# A minibinder against (5-formylfuran-3-yl)methyl phosphate synthase

The target is a bacterial enzyme, (5-formylfuran-3-yl)methyl phosphate synthase. Its binding site is mostly helical, with leucines, a histidine and a tyrosine bordered by glutamates. The structures and binding outcomes described here are computed, not measured.

Target sequence: MKVLISVVSLEEASIAIEGGADILDIKNPGEGSLGAQFAPTLLEIAALAKHYKTKCSAAIGDLGDKAGTASLAAYGAATMGMDYVKAGIVSPDQDNALHLASQIVKAVKSADKQIQAVIAGYADFRKTKNLSYHVILEVAHRAKADVVMLDTLIKDGTNLFDNLSLDEVREFVEKGHDLGMQVALAGSLNVTHLEMLTETGVDVIGIRGAVCSNNDRSSFLDKEKLVEFLAEANKCMNLM

Starting binder, 73 residues in three helices: SEEEAEQVDRTILAMIKARAELRRQRDANGGLAPLYQAQIDAIVAQFKALLEANPDDAPGAGERRRERFRRLS

Computed backbone of the complex, before any changes:
Amino acid sequence: MKVLISVVSLEEASIAIEGGADILDIKNPGEGSLGAQFAPTLLEIAALAKHYKTKCSAAIGDLGDKAGTASLAAYGAATMGMDYVKAGIVSPDQDNALHLASQIVKAVKSADKQIQAVIAGYADFRKTKNLSYHVILEVAHRAKADVVMLDTLIKDGTNLFDNLSLDEVREFVEKGHDLGMQVALAGSLNVTHLEMLTETGVDVIGIRGAVCSNNDRSSFLDKEKLVEFLAEANKCMNLM
Amino acid sequence: SEEEAEQVDRTILAMIKARAELRRQRDANGGLAPLYQAQIDAIVAQFKALLEANPDDAPGAGERRRERFRRLS
């Protein structure tokens, strides 16, 4: 299980690298759950990550049915030194979502076939009226994504496990693997979730709020909290 | 050497911190913003040069670096 740390600046990227993060996730919280960061910031963080051989992921938005715009965003991010390009699917219609996800994956692979395309759905789909994780699994698989993911769309203090049972999370991980994809999970996760997450066999977990000042994802990344989180994650994985 | 690698790391961190401080000063001092921006641009250029001077020496890394550099120019 790898730990992905969401960062919003070059300063936070340096803290995450020093702390030993497996993957940097470059986000803009001002633009949503998977908000896209500006291109100059993506380029400078990627250059730092390359120097230290840390993997980079770029979020490109919580995306609706504008597949041409999404294709350009995916292609753009893929040319900036990313190892992963991650898109959230905000579409109430499965056929439109498949078209959107397919164009995103094609754009990423057109830039570089080795870059991992990540298609994300939302654990809080019932209250946000988004596609269920069952549909997202099919969409990601048919679009030929490398990674399927769940996050939470609304940052309201609830976490992944407030929105899905452990059995539902297990099912998501198992089916994602059966379809030949890696699986990522996020959504206001913290140290209390580590044992459950490790038991599911998930490949990647995404963290931000739990390692920020005051546990606030809109505040600054705290190096001490990050180091402590990563130590607990390593301890949990070594016990398995 | 270990000392040289550590000095590069310290220099990278110092540049990141200095840039952040200059950006705060630029944003707080509208009338002097062009002067702070010039210093920010100089640090960004030095930061890029420092990273390029300390490349990954693995086989093929140089070709990937040159190709990427051409795409950015």
């Amino acid at each position: 299980m790898k730990v992905l740390i969401s960062v919003v600046s070059l300063e936070e990227a340096s803290i995450a690298i020093e702390g030993g993060a497996d993957i940097l996730d470059i986000k803009n919280p001002g633009e949503g759950s998977l908000g896209a960061q500006f291109a100059p910031t993506l380029l400078e963080i990627a250059a730092l990550a390359k120097h230290y051989k840390t993997k980079c992921s770029a979020a490109i938005g919580d995306l609706g049915d504008k597949a041409g715009t999404a294709s350009l965003a995916a292609y753009g991010a893929a040319t900036m030194g990313m190892d992963y390009v991650k898109a959230g699917i905000v579409s109430p219609d499965q056929d439109n979502a498949l078209h959107l996800a397919s164009q995103i994956v094609k754009a990423v692979k057109s830039a570089d076939k080795q870059i991992q395309a990540v298609i994300a759905g939302y654990a809080d789909f019932r209250k946000t009226k988004n596609l269920s994780y069952h549909v997202i699994l099919e969409v990601a698989h048919r679009a030929k994504a490398d990674v399927v993911m769940l996050d939470t769309l609304i940052k309201d203090g609830t976490n992944l496990f407030d929105n899905l049972s452990l059995d539902e999370v297990r099912e998501f991980v198992e089916k994602g693997h059966d379809l030949g994809m890696q699986v990522a999970l996020a959504g206001s996760l913290n140290v209390t979730h580590l044992e459950m997450l490790t038991e599911t066999g998930v490949d990647v977990i995404g963290i931000r709020g739990a390692v920020c000042s005051n546990n606030d994802r809109s505040s600054f990344l705290d190096k001490e909290k990050l180091v402590e989180f990563l130590a607990e994650a390593n301890k949990c994985m070594n016990l398995m | 050497s270990e000392e040289e690698a550590e000095q590069v790391d310290r220099t990278i961190l110092a540049m990141i911190k200095a840039r952040a401080e200059l950006r705060r000063q630029r944003d707080a001092n509208g009338g002097l913003a062009p002067l702070y921006q010039a210093q920010i641009d100089a640090i960004v250029a030095q930061f890029k040069a420092l990273l390029e001077a300390n490349p990954d020496d693995a086989p093929g890394a140089g070709e990937r670096r040159r190709e990427r550099f051409r795409r950015l120019s």

On the binder's first helix, Asp9 hydrogen-bonds to target Tyr52, Ile12, Ile16 and Ala20 pack against the site, and Arg19 forms a salt bridge with target Glu44. The second helix contributes Phe47 and Leu51. This design is the first running best.

## Ile12 to Phe and Arg65 to Asp

If the binder acquires Ile12 to Phe and Arg65 to Asp, the predicted complex is far less stable, with no reliable pose. Ile12 lies against target His51 and Tyr52, where a ring may not fit. Arg65, on the third helix, has no lasting contact, but its charge reversal could also contribute.

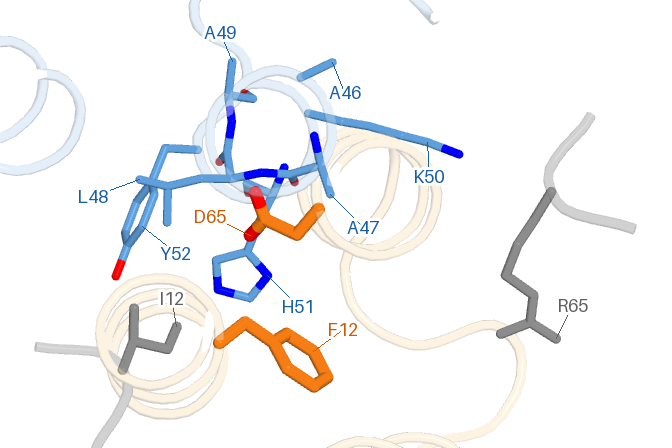
Ile12 to Phe and Arg65 to Asp on the earlier pose near target His51 and Tyr52, with old side chains gray, new ones orange and target residues blue. These views use one predicted model apiece and draw its polar contacts as dashes; some don't hold up in repeat predictions, and the text doesn't count them.

## Leu13 to Asn and Phe47 to Tyr

The variant with Leu13 to Asn and Phe47 to Tyr is predicted to bind far less strongly, and its placement is uncertain. Leu13 only grazes target Glu18, whereas Phe47 rests on target Leu10 and Leu48. A hydroxyl may be costly among those leucines, or asparagine may weaken the first helix.

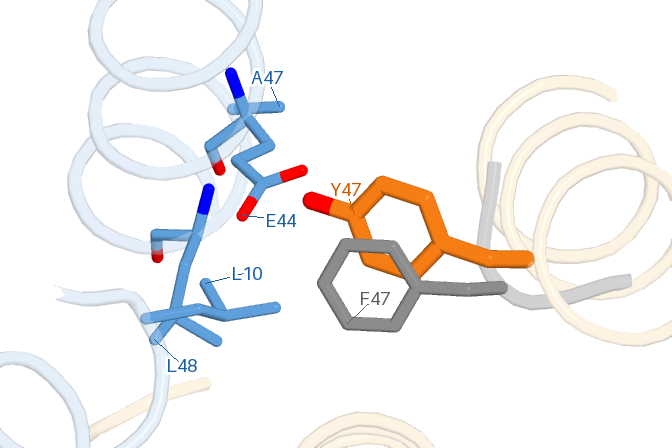
Phe47 to Tyr on the earlier pose, near target Leu10 and Leu48.

## Ala20 to Phe and Asn54 to Ile

With Ala20 to Phe and Asn54 to Ile, predicted binding suffers badly and no dependable pose emerges. Ala20 sits against target Glu11, perhaps too closely for a ring. Asn54 merely brushes target His51, though a branched replacement might strain its loop.

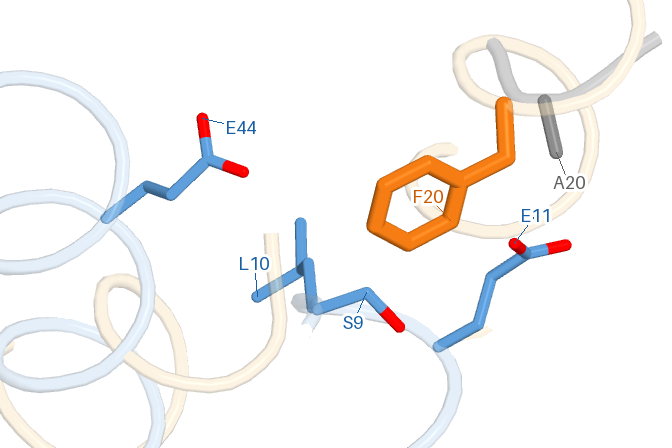
Ala20 to Phe on the earlier pose, near target Leu10 and Glu11.

## Ile16 to Tyr

With Ile16 to Tyr, the modelled complex seems far more loosely bound and lacks a settled arrangement. Isoleucine fits among target Leu10, Glu11 and Leu48. Since this mutation comes alone, it suggests that the space cannot take a large, polar-tipped ring.

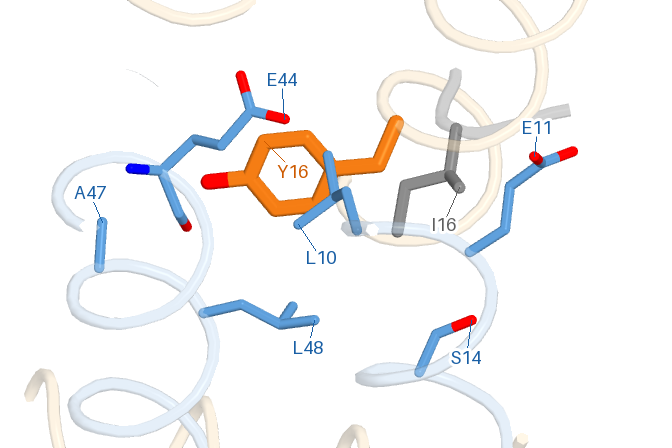
Ile16 to Tyr on the earlier pose, near target Leu10, Glu11 and Leu48.

## Lys48 to Phe and Phe69 to Leu

Placed in the running best, Lys48 to Phe and Phe69 to Leu appear favorable to predicted binding. Neither old residue holds a steady contact. Phe48, on the second helix, now covers target Leu43, Glu44 and Ala47, while Leu69, on the third, meets target Glu18 and Tyr52. Both plausibly bury more nonpolar surface, and both are carried forward.

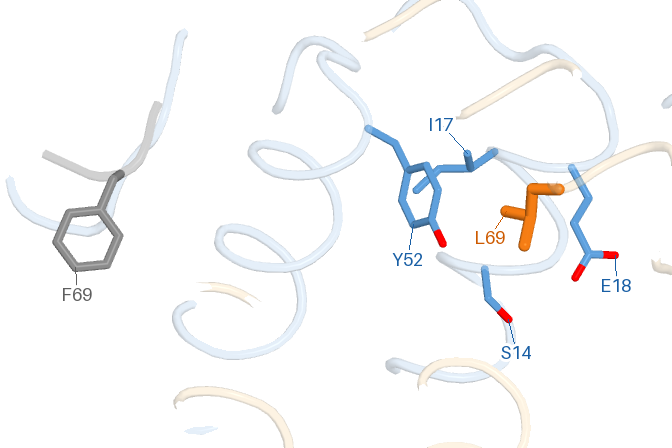
Phe69 to Leu near target Glu18 and Tyr52, with the old binder laid onto the new pose.

## Gly62 to Met and Arg66 to Trp

Against the running best, Gly62 to Met and Arg66 to Trp sharply lower predicted affinity, leaving no trustworthy pose. Arg66 lies on target Ile17 and Tyr52 and hydrogen-bonds to the backbone of target Tyr52 and Lys53, a pattern tryptophan is unlikely to reproduce. Methionine also adds bulk where Gly62 skims the target.

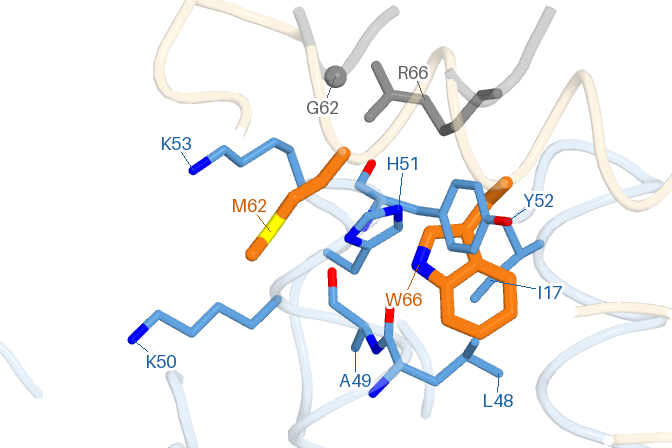
Arg66 to Trp and Gly62 to Met on the earlier pose, near target Tyr52 and Lys53.

## Ile12 to Leu and Leu51 to Tyr

If the binder takes Ile12 to Leu and Leu51 to Tyr, the complex is expected to be far less stable, with no clear docking. Both original residues touch target His51, and Leu51 also meets target Ala47. Altered branching or the larger ring could spoil this fit.

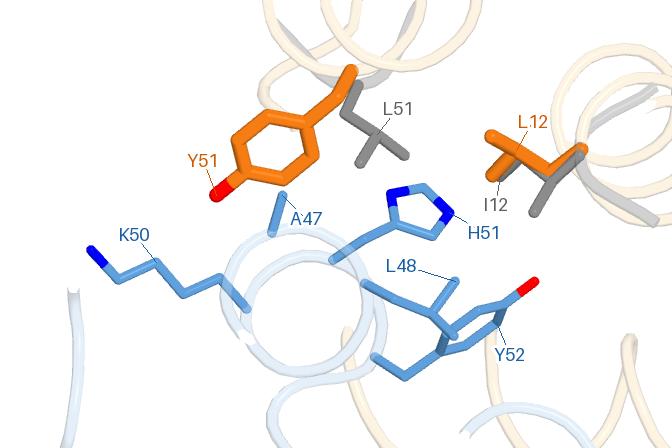
Leu51 to Tyr and Ile12 to Leu, near target Ala47, His51 and Tyr52.

## Ile16 to Ala and Leu69 to Phe

The variant carrying Ile16 to Ala and Leu69 to Phe is computed to bind much more weakly and cannot be placed reliably. Alanine probably leaves a gap beside target Leu10 and Leu48. Position 69 meanwhile reverts to a residue that made no stable contact in the starting design.

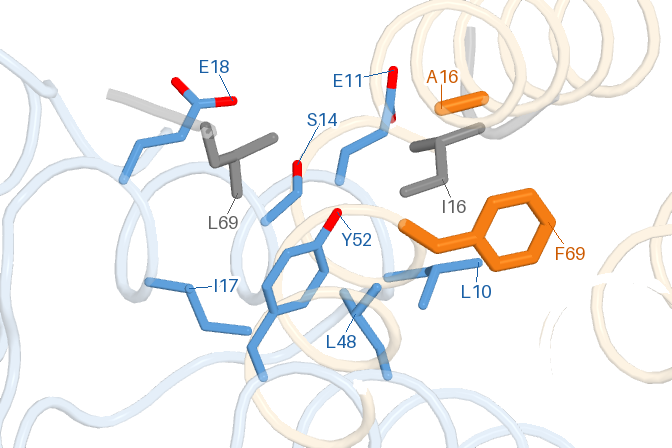
Ile16 to Ala and Leu69 to Phe on the earlier pose, near target Leu10, Leu48 and Tyr52.

## Asp56 to Gly

With Asp56 to Gly, predicted binding is essentially unaffected. Either loop residue just grazes target Lys53, so the carboxylate seems dispensable. Binder Arg65 and the backbone of Asn54 gain hydrogen bonds to target His51, while Ala20 loses contact with target Glu11. The mutation is not kept.

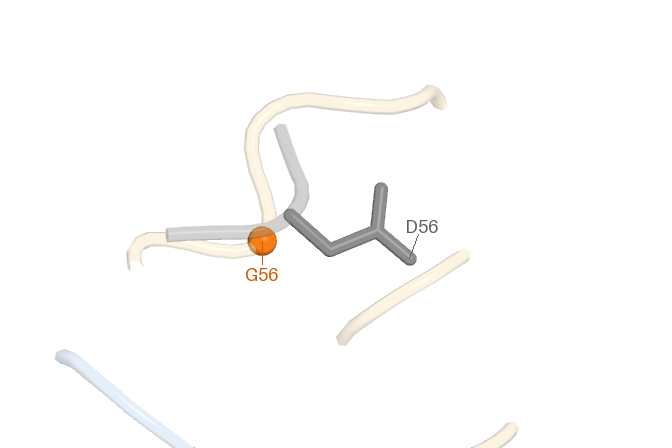
Asp56 to Gly, with no target residue close enough to draw.

## Gly62 to Ser and Ser73 to Arg

With Gly62 to Ser and Ser73 to Arg, the modelled complex seems much looser. Ser62 settles against target Lys53. The terminal Ser73 hydrogen-bonds to target Glu18 and Lys223; arginine instead forms a salt bridge with Glu18 and a hydrogen bond to target Ser14. Binder Ile12 slips off target Tyr52. The new contacts evidently do not offset the cost, whose source is unclear.

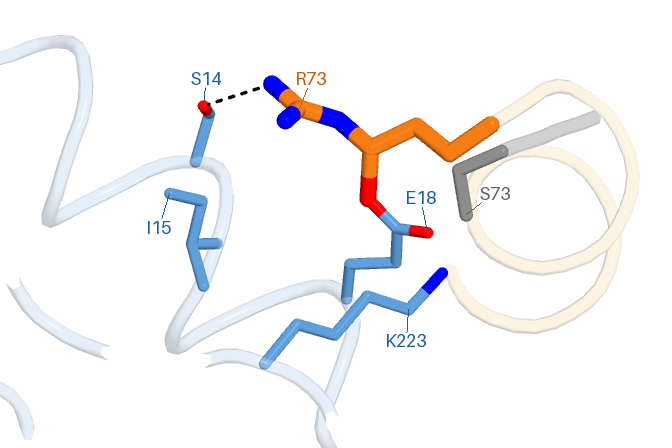
Ser73 to Arg, near target Ser14, Glu18 and Lys223.

## Ile12 to Ser and Gly62 to Lys

In the running best, Ile12 to Ser and Gly62 to Lys appear highly unfavorable to predicted binding, and the pose is unresolved. Serine offers little nonpolar surface to target His51 and Tyr52, while lysine may crowd or repel target Lys53.

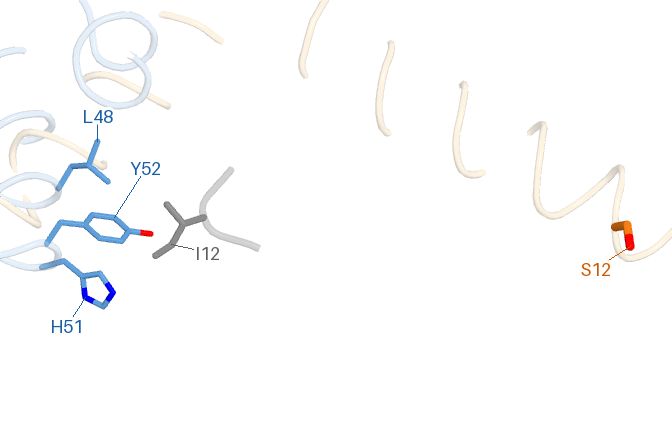
Ile12 to Ser on the earlier pose, near target His51 and Tyr52.

## Arg19 to Ile

Relative to the running best, Arg19 to Ile greatly raises predicted affinity. The salt bridge to target Glu44 disappears, and isoleucine only brushes target Leu10. However, binder Arg23 now pairs with target Glu44, Arg24 pairs with target Glu11, and Ile16 reaches target Ser14. Removing the long arginine may let the first helix seat better while its neighbors supply the charge. Ile19 is carried forward.

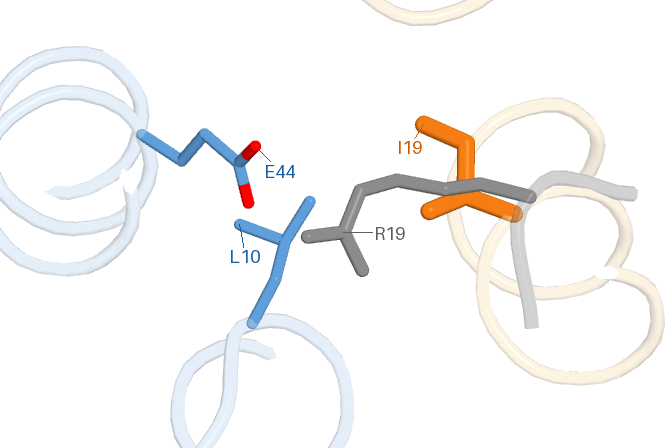
Arg19 to Ile, near target Leu10 and Glu44.

## Phe48 to Asn and Leu69 to Phe

Should the binder acquire Phe48 to Asn and Leu69 to Phe, the predicted complex is far less stable and has no convincing pose. Small, polar asparagine is a poor cover for target Leu43 and Ala47. Phenylalanine may also fit badly where Leu69 now meets target Ile17, Glu18 and Tyr52.

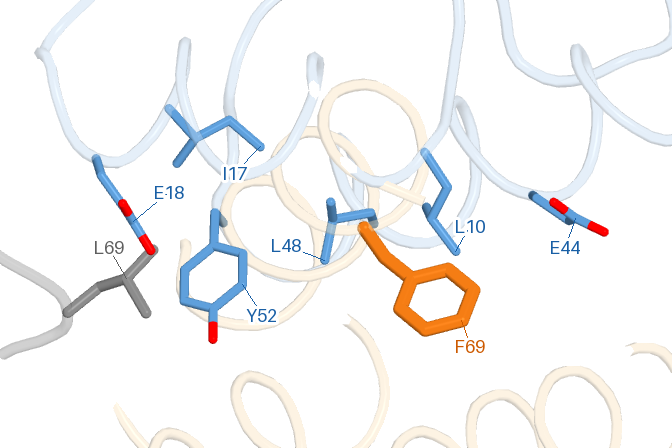
Leu69 to Phe on the earlier pose, near target Ile17, Glu18 and Tyr52.

## Gly62 to Thr and Arg66 to Glu

The variant with Gly62 to Thr and Arg66 to Glu is predicted to bind less strongly. Thr62 still grazes target Lys53, but Glu66 cannot donate arginine's hydrogen bonds to the backbone of target Tyr52 and Lys53. Binder Arg65 also loses a bond to the backbone of target His51. These losses probably outweigh new contacts from binder Asp9 and Asn54.

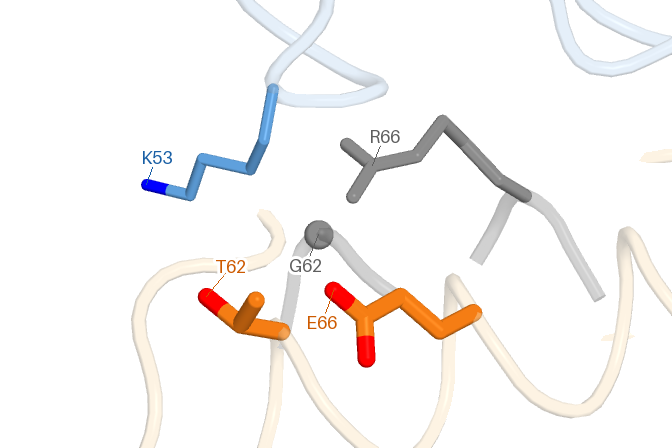
Arg66 to Glu and Gly62 to Thr near target Lys53, with the old binder laid onto the new pose.

## Ile12 to Asn and Arg65 to Ile

With Ile12 to Asn and Arg65 to Ile, computed binding suffers severely and the binder's position is undetermined. Arg65 now lies along target His51 and Tyr52, hydrogen-bonding to the histidine and its backbone. Isoleucine cannot make those bonds, and Asn12 brings polarity to a packing position.

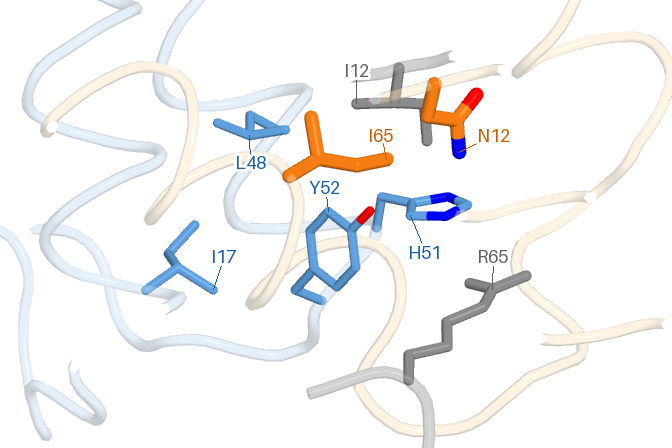
Arg65 to Ile and Ile12 to Asn on the earlier pose, near target His51 and Tyr52.

## Met15 to Phe and Ala42 to Pro

With Met15 to Phe and Ala42 to Pro, the modelled complex seems more tightly bound. Neither position, on the first and second helices respectively, touches the target steadily before or after. Binder Asp9 gains packing on target Tyr52 as Ile12 loses it, and the backbone of Asp56 hydrogen-bonds to target Lys53. A shift within the binder is possible, but the contacts do not establish a cause. Both mutations are kept.

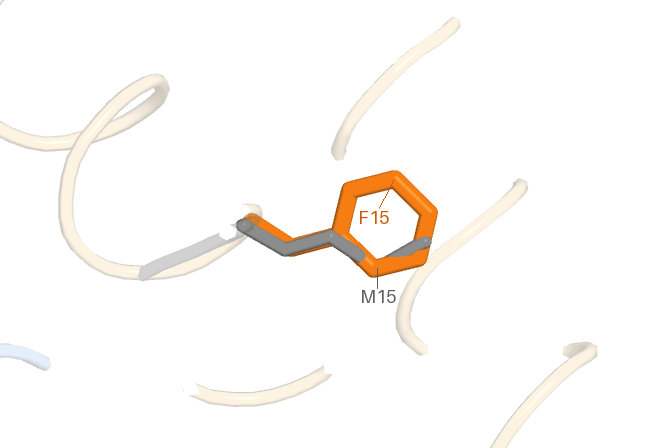
Met15 to Phe, with no target residue near enough to draw.

## Ile12 to Val and Arg70 to Glu

Introduced into the running best, Ile12 to Val and Arg70 to Glu appear strongly unfavorable to predicted binding. The shorter valine leaves target His51 and only skims target Leu48 and Tyr52. Position 70 still rests on target Glu18, now with a like charge that may repel it. Binder Asp9 and Leu69 also lose some packing.

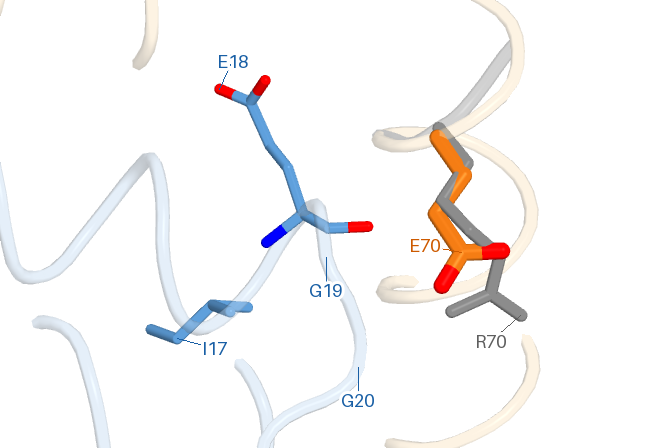
Arg70 to Glu, near target Ile17 and Glu18.

## What the target wants

The best design carries Met15 to Phe, Arg19 to Ile, Ala42 to Pro, Lys48 to Phe and Phe69 to Leu. It has a confidently modelled interface and is predicted to bind far better than the start.

Final binder: SEEEAEQVDRTILAFIKAIAELRRQRDANGGLAPLYQAQIDPIVAQFFALLEANPDDAPGAGERRRERLRRLS

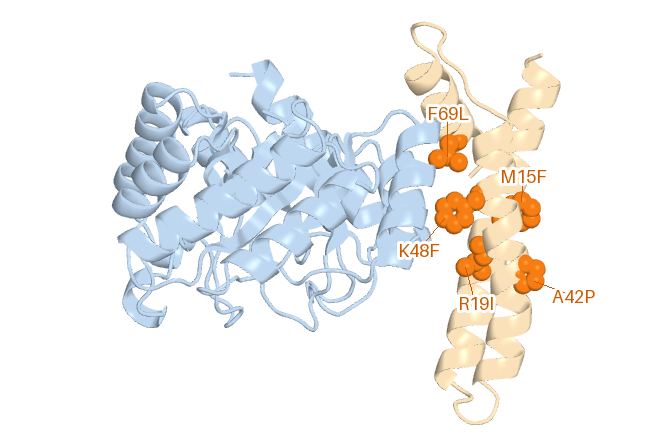
The final complex, with the target pale blue, the binder pale orange and side chains that differ from the start as orange spheres.

The predictions favor a closely fitted nonpolar center: binder Ile16 and Phe47 on target Leu10 and Leu48, Ile12 and Leu51 on target His51, Phe48 on target Leu43 and Ala47, and Leu69 on target Ile17 and Tyr52.

Around it, they favor arginines. Binder Arg23 and Arg24 pair with target Glu44 and Glu11, while Arg65 and Arg66 bond to the target backbone from His51 to Lys53. Binder Asp9 and Ser73 add hydrogen bonds to target Tyr52 and Glu18. At position 19, isoleucine is preferred to arginine despite the lost salt bridge.

The predictions argue against tyrosine at binder position 16. Less certainly, since these mutations come in pairs, they discourage replacing Ile12, enlarging Ala20 or Gly62, making the center more polar, and putting acidic residues at 65, 66 or 70.